# Shaping a minibinder against an adenosylcobinamide kinase

A tryptophan projects from a β-strand of the target, offering a broad aromatic face beside a helix that carries both hydrophobic and charged side chains. This is our site on the bifunctional adenosylcobinamide kinase/adenosylcobinamide-phosphate guanylyltransferase of Peribacillus tepidiphilus.

Target sequence: MITFVSGGARSGKSSLAEEWALNEFSVRNASGLFYIATSTYQTGTEMNERIRMHQQNRASHWVTIEEPFNLSKAIRDIPCKAVVLIDCLTVWVSNLLFAEHSSEKIQLELRQVFEWVKEKEMSLYLVSNDVNEGVPIKNALVERYIRELEKVHSYSILHSSTVVEVMGGFLFYWKRNGVYHHDVINTI

Starting binder, an 86-residue minibinder: MKSKEEIVEEYLKRIEAAFEASGGSLSDAEKFREIFVELIKNARDPKVLGEVEKRFLKFLKENGISEEGLVHVQMLLKKAVVEVLR

Folding the sequences together gives this model.
Amino acid sequence: MITFVSGGARSGKSSLAEEWALNEFSVRNASGLFYIATSTYQTGTEMNERIRMHQQNRASHWVTIEEPFNLSKAIRDIPCKAVVLIDCLTVWVSNLLFAEHSSEKIQLELRQVFEWVKEKEMSLYLVSNDVNEGVPIKNALVERYIRELEKVHSYSILHSSTVVEVMGGFLFYWKRNGVYHHDVINTI
Amino acid sequence: MKSKEEIVEEYLKRIEAAFEASGGSLSDAEKFREIFVELIKNARDPKVLGEVEKRFLKFLKENGISEEGLVHVQMLLKKAVVEVLR
């Protein structure tokens, strides 16, 4: 099962994804519980604090992997039937564009991640931020970054069984267990 | 604080990218922009906003996007409206 969790940097989306992943790990008796951090020196302090918290919590079942680039390799090296949390796609796309990866290569990498998760019967939690948070955007890269991030989001949303947006601690389900909702921005 | 014009330009680019990534093929970019601009202009009128949104989603479906492919676009529409209402 693949869950896509969207929200602002301070929305509580990462804490929610961690809570859900930990609960699934316990309930399913999964082979392991993995946190993949996409952080680099250029990432916000929030992700760095989560990495530090996981590393310092010796009672935690979390295994932390720092992988800013090669997500498909990281997933391939994780045992079958594990629970995996990737934090976050926004920073990952920024890393790849800064390293001058082509759009085709980025999309292939993402597809391989999803294929490995399905083949290895994993549960995956994908965390992603709004475009305007966690990444400094310069005029030279703004349009390309926006276009690439929306492509990554589109693929992830389409291929996730659950899609959740976190706003001020409230949850909005865009897809839940393969059922999507096209109701309407009227609830704003 | 962004102007309505800034919100329109930002979200047009994001929604176009999401639409194309979800299988859409845009044959009438001017119509796409016109309906989206009308949606933003009516962000504070829930009845009119709902009517314009239905027209926009219908237009997108007529241009190749599936019902499932609309999810990302609807997320972006919501974000655009929320930003206008701030």

All the structures here, and every gain, loss or tie, come from computation rather than measurement.

The binder approaches mainly with helices 1 and 4. Helix 1 lies along the target helix bearing Glu150, while helix 4 reaches from there to the tryptophan, Trp174. Substitutions are always in the binder, and residues numbered above 100 always belong to the target. Each design is built on, and compared with, the best so far, called the incumbent.

## Arg33 to Phe and Met75 to Ala

Arg33, in helix 2, has no lasting contact with the target. Met75, in helix 4, nestles among Ile157, Val163 and Trp174. In this variant, predicted recognition of the target is far poorer.

No reliable bound arrangement emerges. Alanine probably leaves a hydrophobic hollow unfilled, although this pair cannot exclude harm from Phe33.

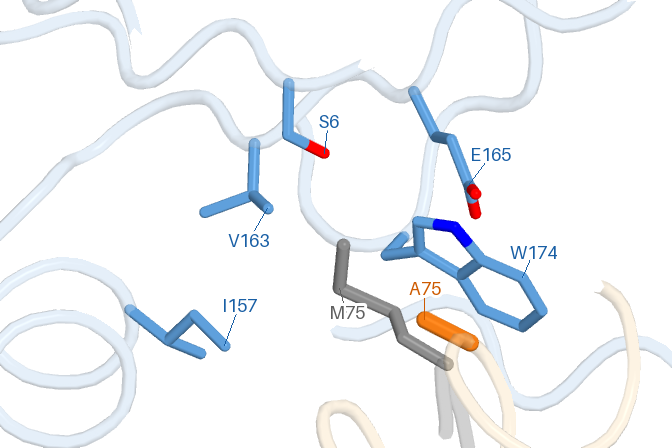
Met75 to Ala near target Ile157, Val163 and Trp174, with the old side chain gray, the new one orange and target residues blue. These views use one predicted model apiece and draw its polar contacts as dashes; only those that persist from model to model count as bonds in the text.

## His72 to Tyr

His72, in helix 4, hydrogen-bonds to Glu150 and Ser154 and rests against His153 and Ile157. If tyrosine is engineered in here, the target is expected to find the binder a much looser partner.

The complex can no longer be modelled with confidence. Tyrosine is longer than histidine and lacks its ring nitrogens, so it probably matches neither the space nor the polar partners.

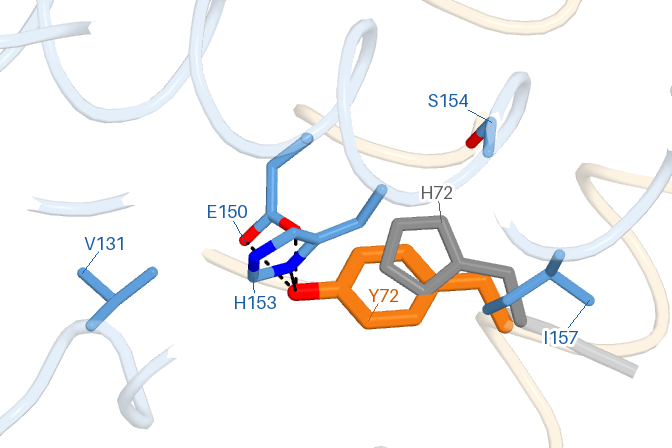
His72 to Tyr beside target Glu150, His153, Ser154 and Ile157.

## Ala17 to Gln

Ala17, in helix 1, sits against Arg147 and Glu150. The predicted effect of glutamine on binding is negative.

Gln17 keeps only Arg147. The binder's Arg14 loses its packing with Ile146 and Glu150, Leu76 leaves Glu150, and Glu53 comes near the like-charged Asp183. A larger side chain seems to wedge apart closely fitted helices.

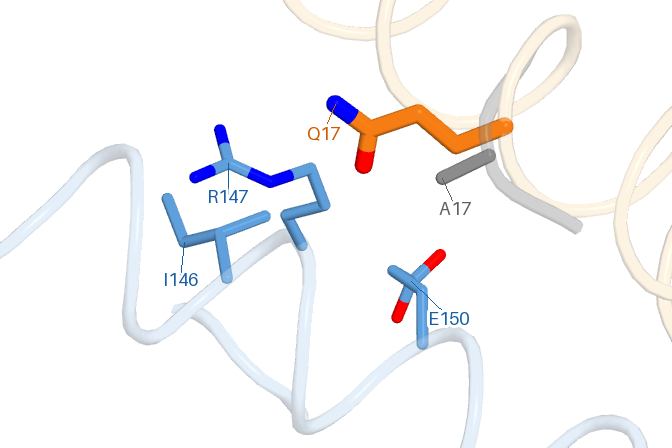
Ala17 to Gln facing target Ile146, Arg147 and Glu150.

## Glu67 to Leu and Val71 to Leu

Both lie in helix 4. Glu67 leans on Tyr180 and hydrogen-bonds to His182, while Val71 contacts Ile157, Trp174, Lys175 and Tyr180. With both leucines, modelled recognition is poorer.

Leu71 keeps the same neighbors, but Leu67 only grazes Tyr180 and cannot make the hydrogen bond. The binder's Gln74 also loses Trp174. Either the missing bond or extra bulk at 71 could be responsible.

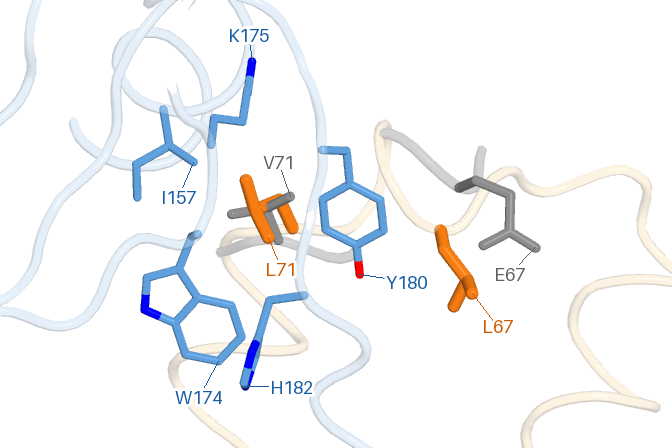
Glu67 to Leu and Val71 to Leu near target Ile157, Trp174, Tyr180 and His182.

## Lys13 to Gln and Glu68 to Trp

Lys13, in helix 1, brushes Glu143, and Glu68, in helix 4, lies against Leu158 and Tyr180. With these substitutions, the target is predicted to find a looser partner.

Gln13 reaches Ile137. Trp68 adds Lys175 and Val179 to the old contacts, while the binder's Val71 loses Lys175. The contacts do not readily explain the decline, a reminder that touching more surface need not help.

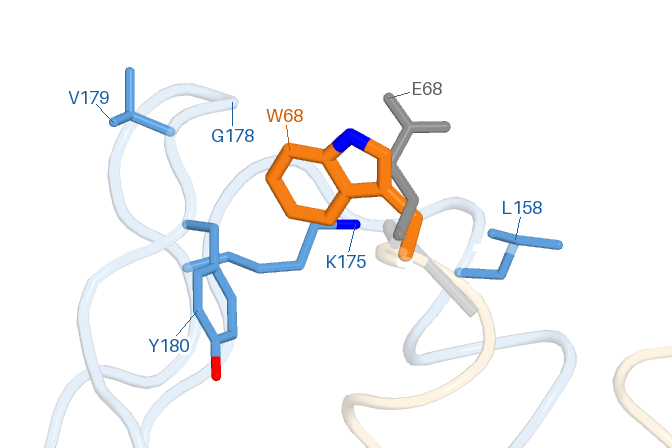
Glu68 to Trp among target Leu158, Lys175, Val179 and Tyr180.

## Leu49 to Lys and His72 to Phe

Leu49, in helix 3, touches Ile185, and His72 bonds to Glu150 and Ser154. The computed effect on binding is strongly negative.

The binder finds no convincing placement. Phenylalanine cannot replace histidine's hydrogen bonds, which echoes the tyrosine result, but a charge at position 49 may also contribute.

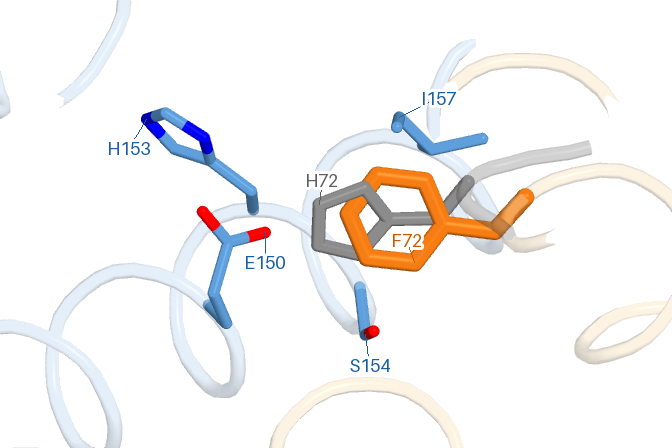
His72 to Phe beside target Glu150, His153, Ser154 and Ile157.

## Gln74 to Arg and Met75 to Arg

These helix 4 neighbors both touch Trp174, and Met75 also meets Ile157 and Val163. In the double-arginine variant, predicted recognition is essentially intact, and the incumbent stays.

Both arginines lie against Trp174. Arg75 keeps Ile157, hydrogen-bonds to the target's Ser6 and forms a salt bridge with Asp130. Meanwhile, the binder's Arg14 loses its bridge to Asp130, and His72 its bonds to Ser154. Arginine's long hydrocarbon stem may partly imitate methionine, with polar gains and losses roughly cancelling.

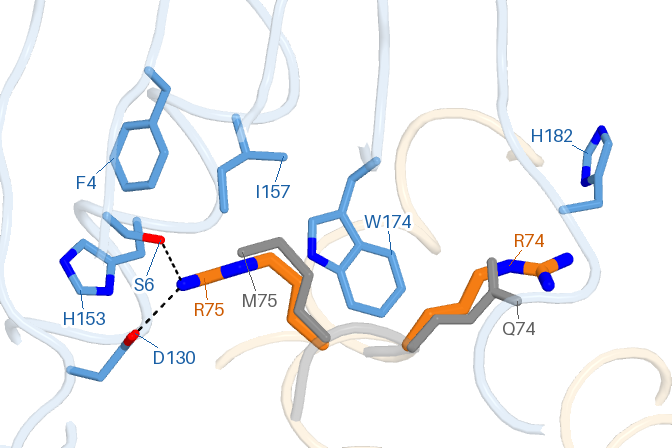
Gln74 to Arg and Met75 to Arg near target Ser6, Asp130, Ile157 and Trp174.

## Gln74 to Arg and Lys79 to Gly

Gln74 rests on Trp174. Lys79, also in helix 4, makes only glancing contact with the target's Ser6, Asp130 and Glu165. If this pair is engineered in, the target is expected to find a tighter partner, and the design becomes the incumbent.

Arg74 retains Trp174 and extends to His182, hydrogen-bonding to its backbone. Gly79 stays clear of the target, and the binder's Val71 loses Lys175. Arginine's reach is a plausible explanation, but removing the lysine may matter too. Both substitutions carry forward.

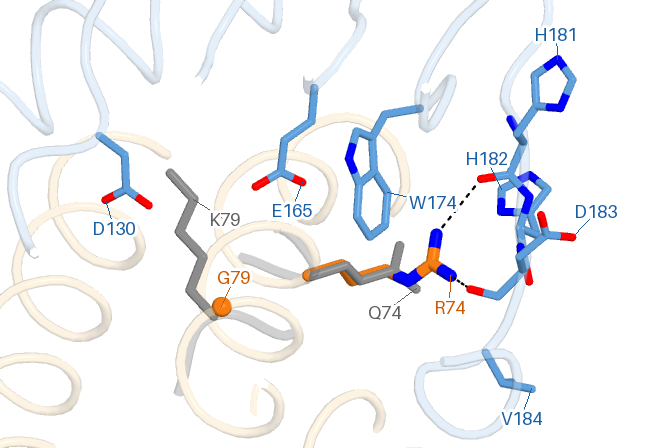
Gln74 to Arg and Lys79 to Gly near target Asp130, Glu165, Trp174 and His182.

## Glu10 to Pro and Leu77 to Phe

Glu10, in helix 1, skims Val135, and Leu77, in helix 4, skims Ile185. The modelled effect on binding is negative.

Neither replacement holds a target contact. Along binder helix 4, His72 loses a hydrogen bond to Ser154, Met75 loses Ile157, and Lys78 loses its salt bridge to Glu165. Proline may distort helix 1, or phenylalanine may displace helix 4.

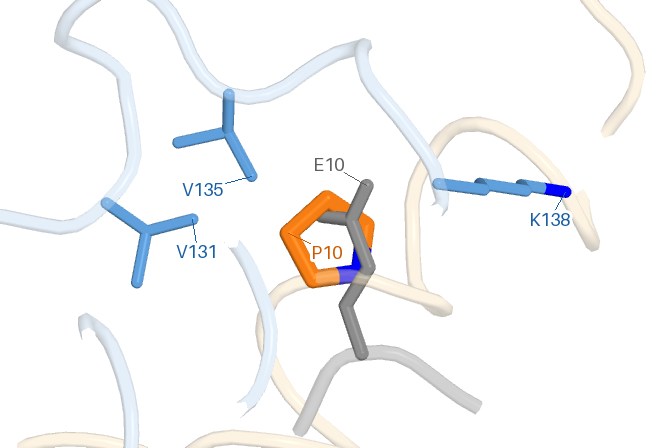
Glu10 to Pro near target Val131, Val135 and Lys138.

## His72 to Lys and Met75 to Arg

His72 sits against Glu150 and Ser154, and Met75 against Ile157, Val163 and Trp174. In this variant, computed recognition is far poorer.

No dependable complex is obtained. Since Arg75 is tolerated in an earlier design, suspicion falls on Lys72, though it is not tested alone. A flexible amine could pair with Glu150 yet fail to reproduce a compact ring's fit.

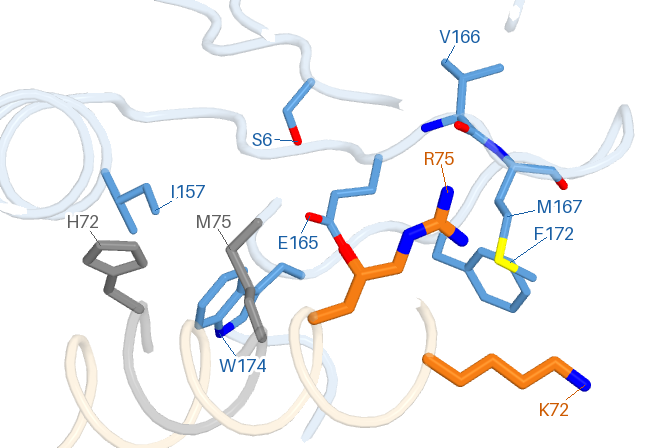
His72 to Lys and Met75 to Arg, with target Ser6, Ile157, Glu165, Met167 and Trp174.

## Met75 to Ala

Now only Met75 changes, the side chain lodged among Ile157, Val163 and Trp174. With alanine here, the target is predicted to find a much looser partner.

Again the binder's placement is uncertain, and this time the substitution alone suffices. Position 75 apparently needs length: methionine and arginine can reach the hydrophobic patch, whereas a methyl group cannot.

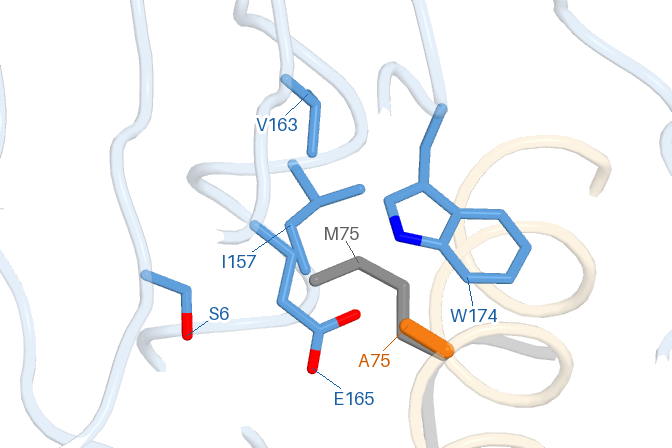
Met75 to Ala, laid onto the earlier design's pose, near target Ile157, Val163 and Trp174.

## Ser22 to Asn

Ser22, in helix 1, is just within reach of Ser154. The predicted effect of asparagine on binding is positive, and this design becomes the incumbent.

Asn22 hydrogen-bonds to Ser154, and the binder shifts. Its Tyr11 now bonds to Asp130, and Ala17 meets Ile146. In exchange, Val71 loses Ile157, His72 a bond to Ser154, and Lys78 its bridge to Glu165. The longer amide seems to seat helix 1 better, at some cost to helix 4.

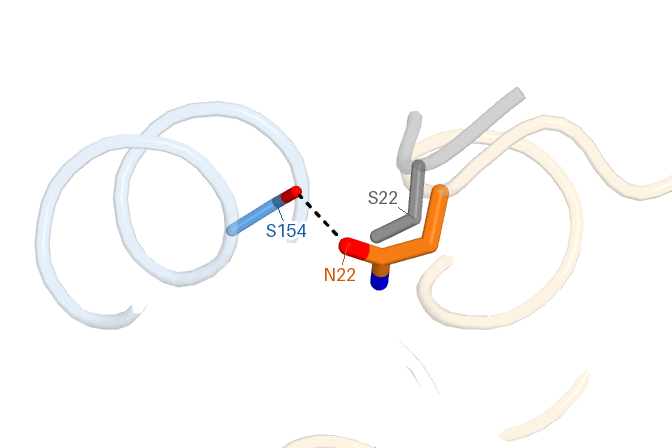
Ser22 to Asn beside target Ser154.

## Glu68 to Gln

Glu68 lies against Leu158 and Tyr180. In the glutamine variant, modelled recognition is about the same, so the incumbent stands.

Gln68 keeps both contacts and hydrogen-bonds to the backbone of Leu158, while the binder's Arg14 settles against Asp130. The near-identical shape probably preserves the fit, and the negative charge appears dispensable.

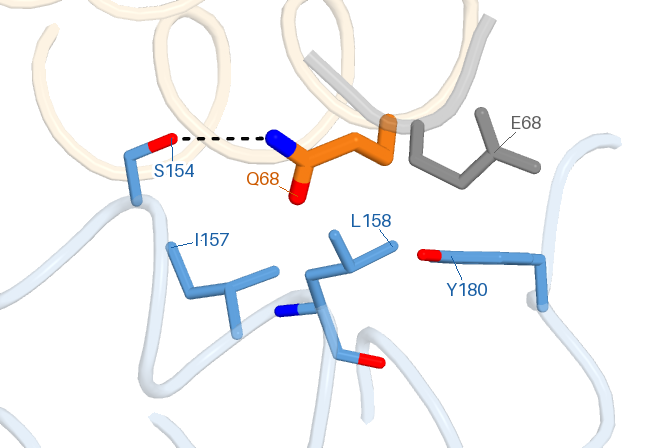
Glu68 to Gln near target Ser154, Leu158 and Tyr180.

## Leu57 to Lys

Leu57, in helix 3, has no persistent contact with the target. If lysine replaces it, the target is expected to find a much looser partner.

Lys57 makes no lasting contact either, and the binder's Tyr11 loses its bond to Asp130. That hardly explains so large a decline. Leucine may support the binder's own core, where a charge would be disruptive.

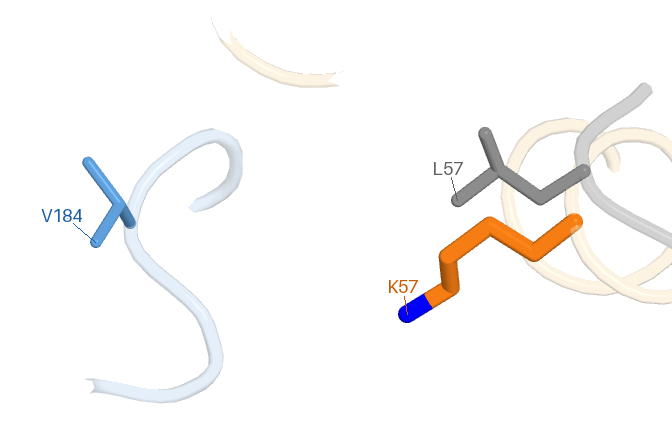
Leu57 to Lys, shown with target Val184.

## Glu10 to Ala

In the incumbent, Glu10 lightly brushes Asn132. The computed effect of alanine on binding is neutral, and it is not adopted.

Ala10 makes the same faint contact. This peripheral position seems to need no carboxylate, and alanine, unlike proline, suits a helix.

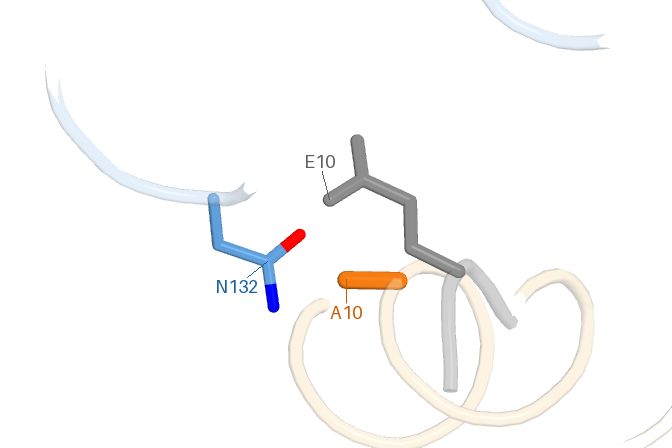
Glu10 to Ala near target Asn132.

## Lys13 to Ile and Glu67 to Met

Lys13 now forms a salt bridge with Glu143, while Glu67 no longer holds a target contact. In this variant, predicted recognition is poorer.

Ile13 touches Ile137, Glu143, Ile146 and Arg147, and Met67 remains unengaged. Elsewhere in the binder, Glu10 meets Ile137, Glu16 pairs with Arg147 and His72 regains Ser154, but Tyr11 loses Asp130 and Ala17 loses Ile146. The gains may not repay these losses and the missing salt bridge, though Met67 could share responsibility.

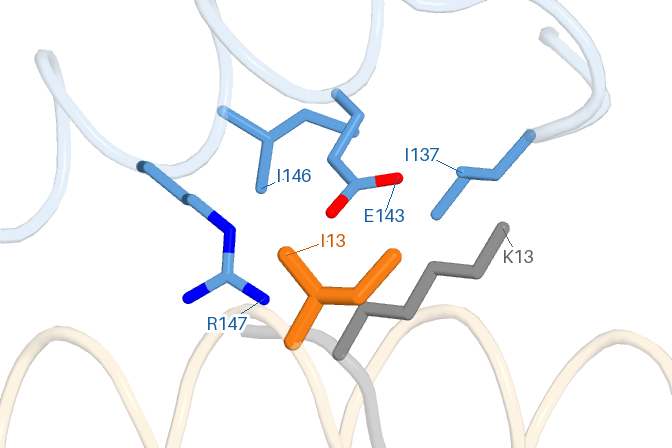
Lys13 to Ile among target Ile137, Glu143, Ile146 and Arg147.

## Tyr11 to Asn and Ala17 to His

In helix 1, Tyr11 hydrogen-bonds to Asp130, and Ala17 fits against Ile146, Arg147 and Glu150. With both replaced, the target is predicted to find a much looser partner.

Asn11 merely grazes Asn132, and His17 loses Ile146. The binder shifts, returning its Val71 to Ile157. A lost hydrogen bond and crowding at 17, as suspected for glutamine, may both contribute.

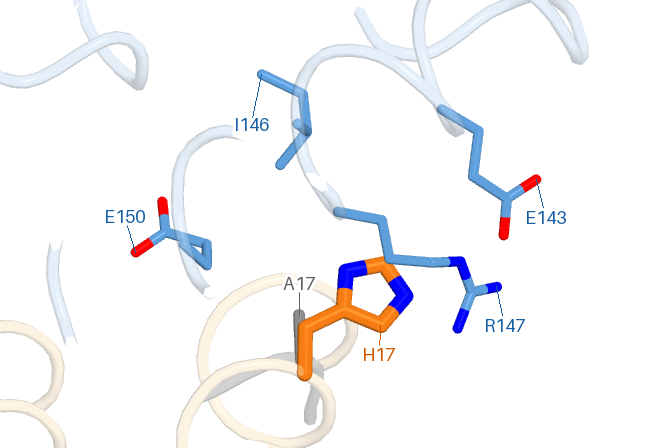
Ala17 to His facing target Glu143, Ile146, Arg147 and Glu150.

## The resulting binder

The best design overall carries Ser22 to Asn, Gln74 to Arg and Lys79 to Gly. It is predicted to bind far better than the starting binder, with a confidently modelled interface.

Final sequence: MKSKEEIVEEYLKRIEAAFEANGGSLSDAEKFREIFVELIKNARDPKVLGEVEKRFLKFLKENGISEEGLVHVRMLLKGAVVEVLR

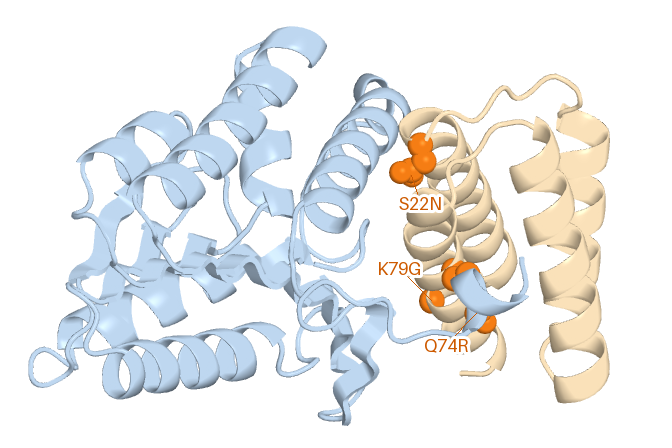
The whole final complex, with the target pale blue, the binder pale orange and side chains that differ from the start as orange spheres.

## What this target wants

On binder helix 4, the predictions favor histidine at 72, bonded to Glu150 and fitted against His153, Ser154 and Ile157. They favor a long side chain at 75, with methionine covering Ile157, Val163 and Trp174. Val71, Arg74 and Lys78 also surround Trp174, and Arg74 finally bonds to His182 and pairs with Asp183, although its benefit is never separated from that of Gly79. Either glutamate or glutamine serves at 68.

On helix 1, they favor a small residue at 17 and asparagine at 22 to reach Ser154. Polar partners complete this face: Tyr11 for Asp130, Lys13 for Glu143, and the never-varied Arg14 for Asp130 and Glu150.

The predictions argue against replacing His72 with tyrosine, and probably with phenylalanine or lysine, and against shortening Met75, enlarging Ala17 or putting lysine at 57. They favor close fit and well-placed polar groups over added hydrophobic bulk at the rim.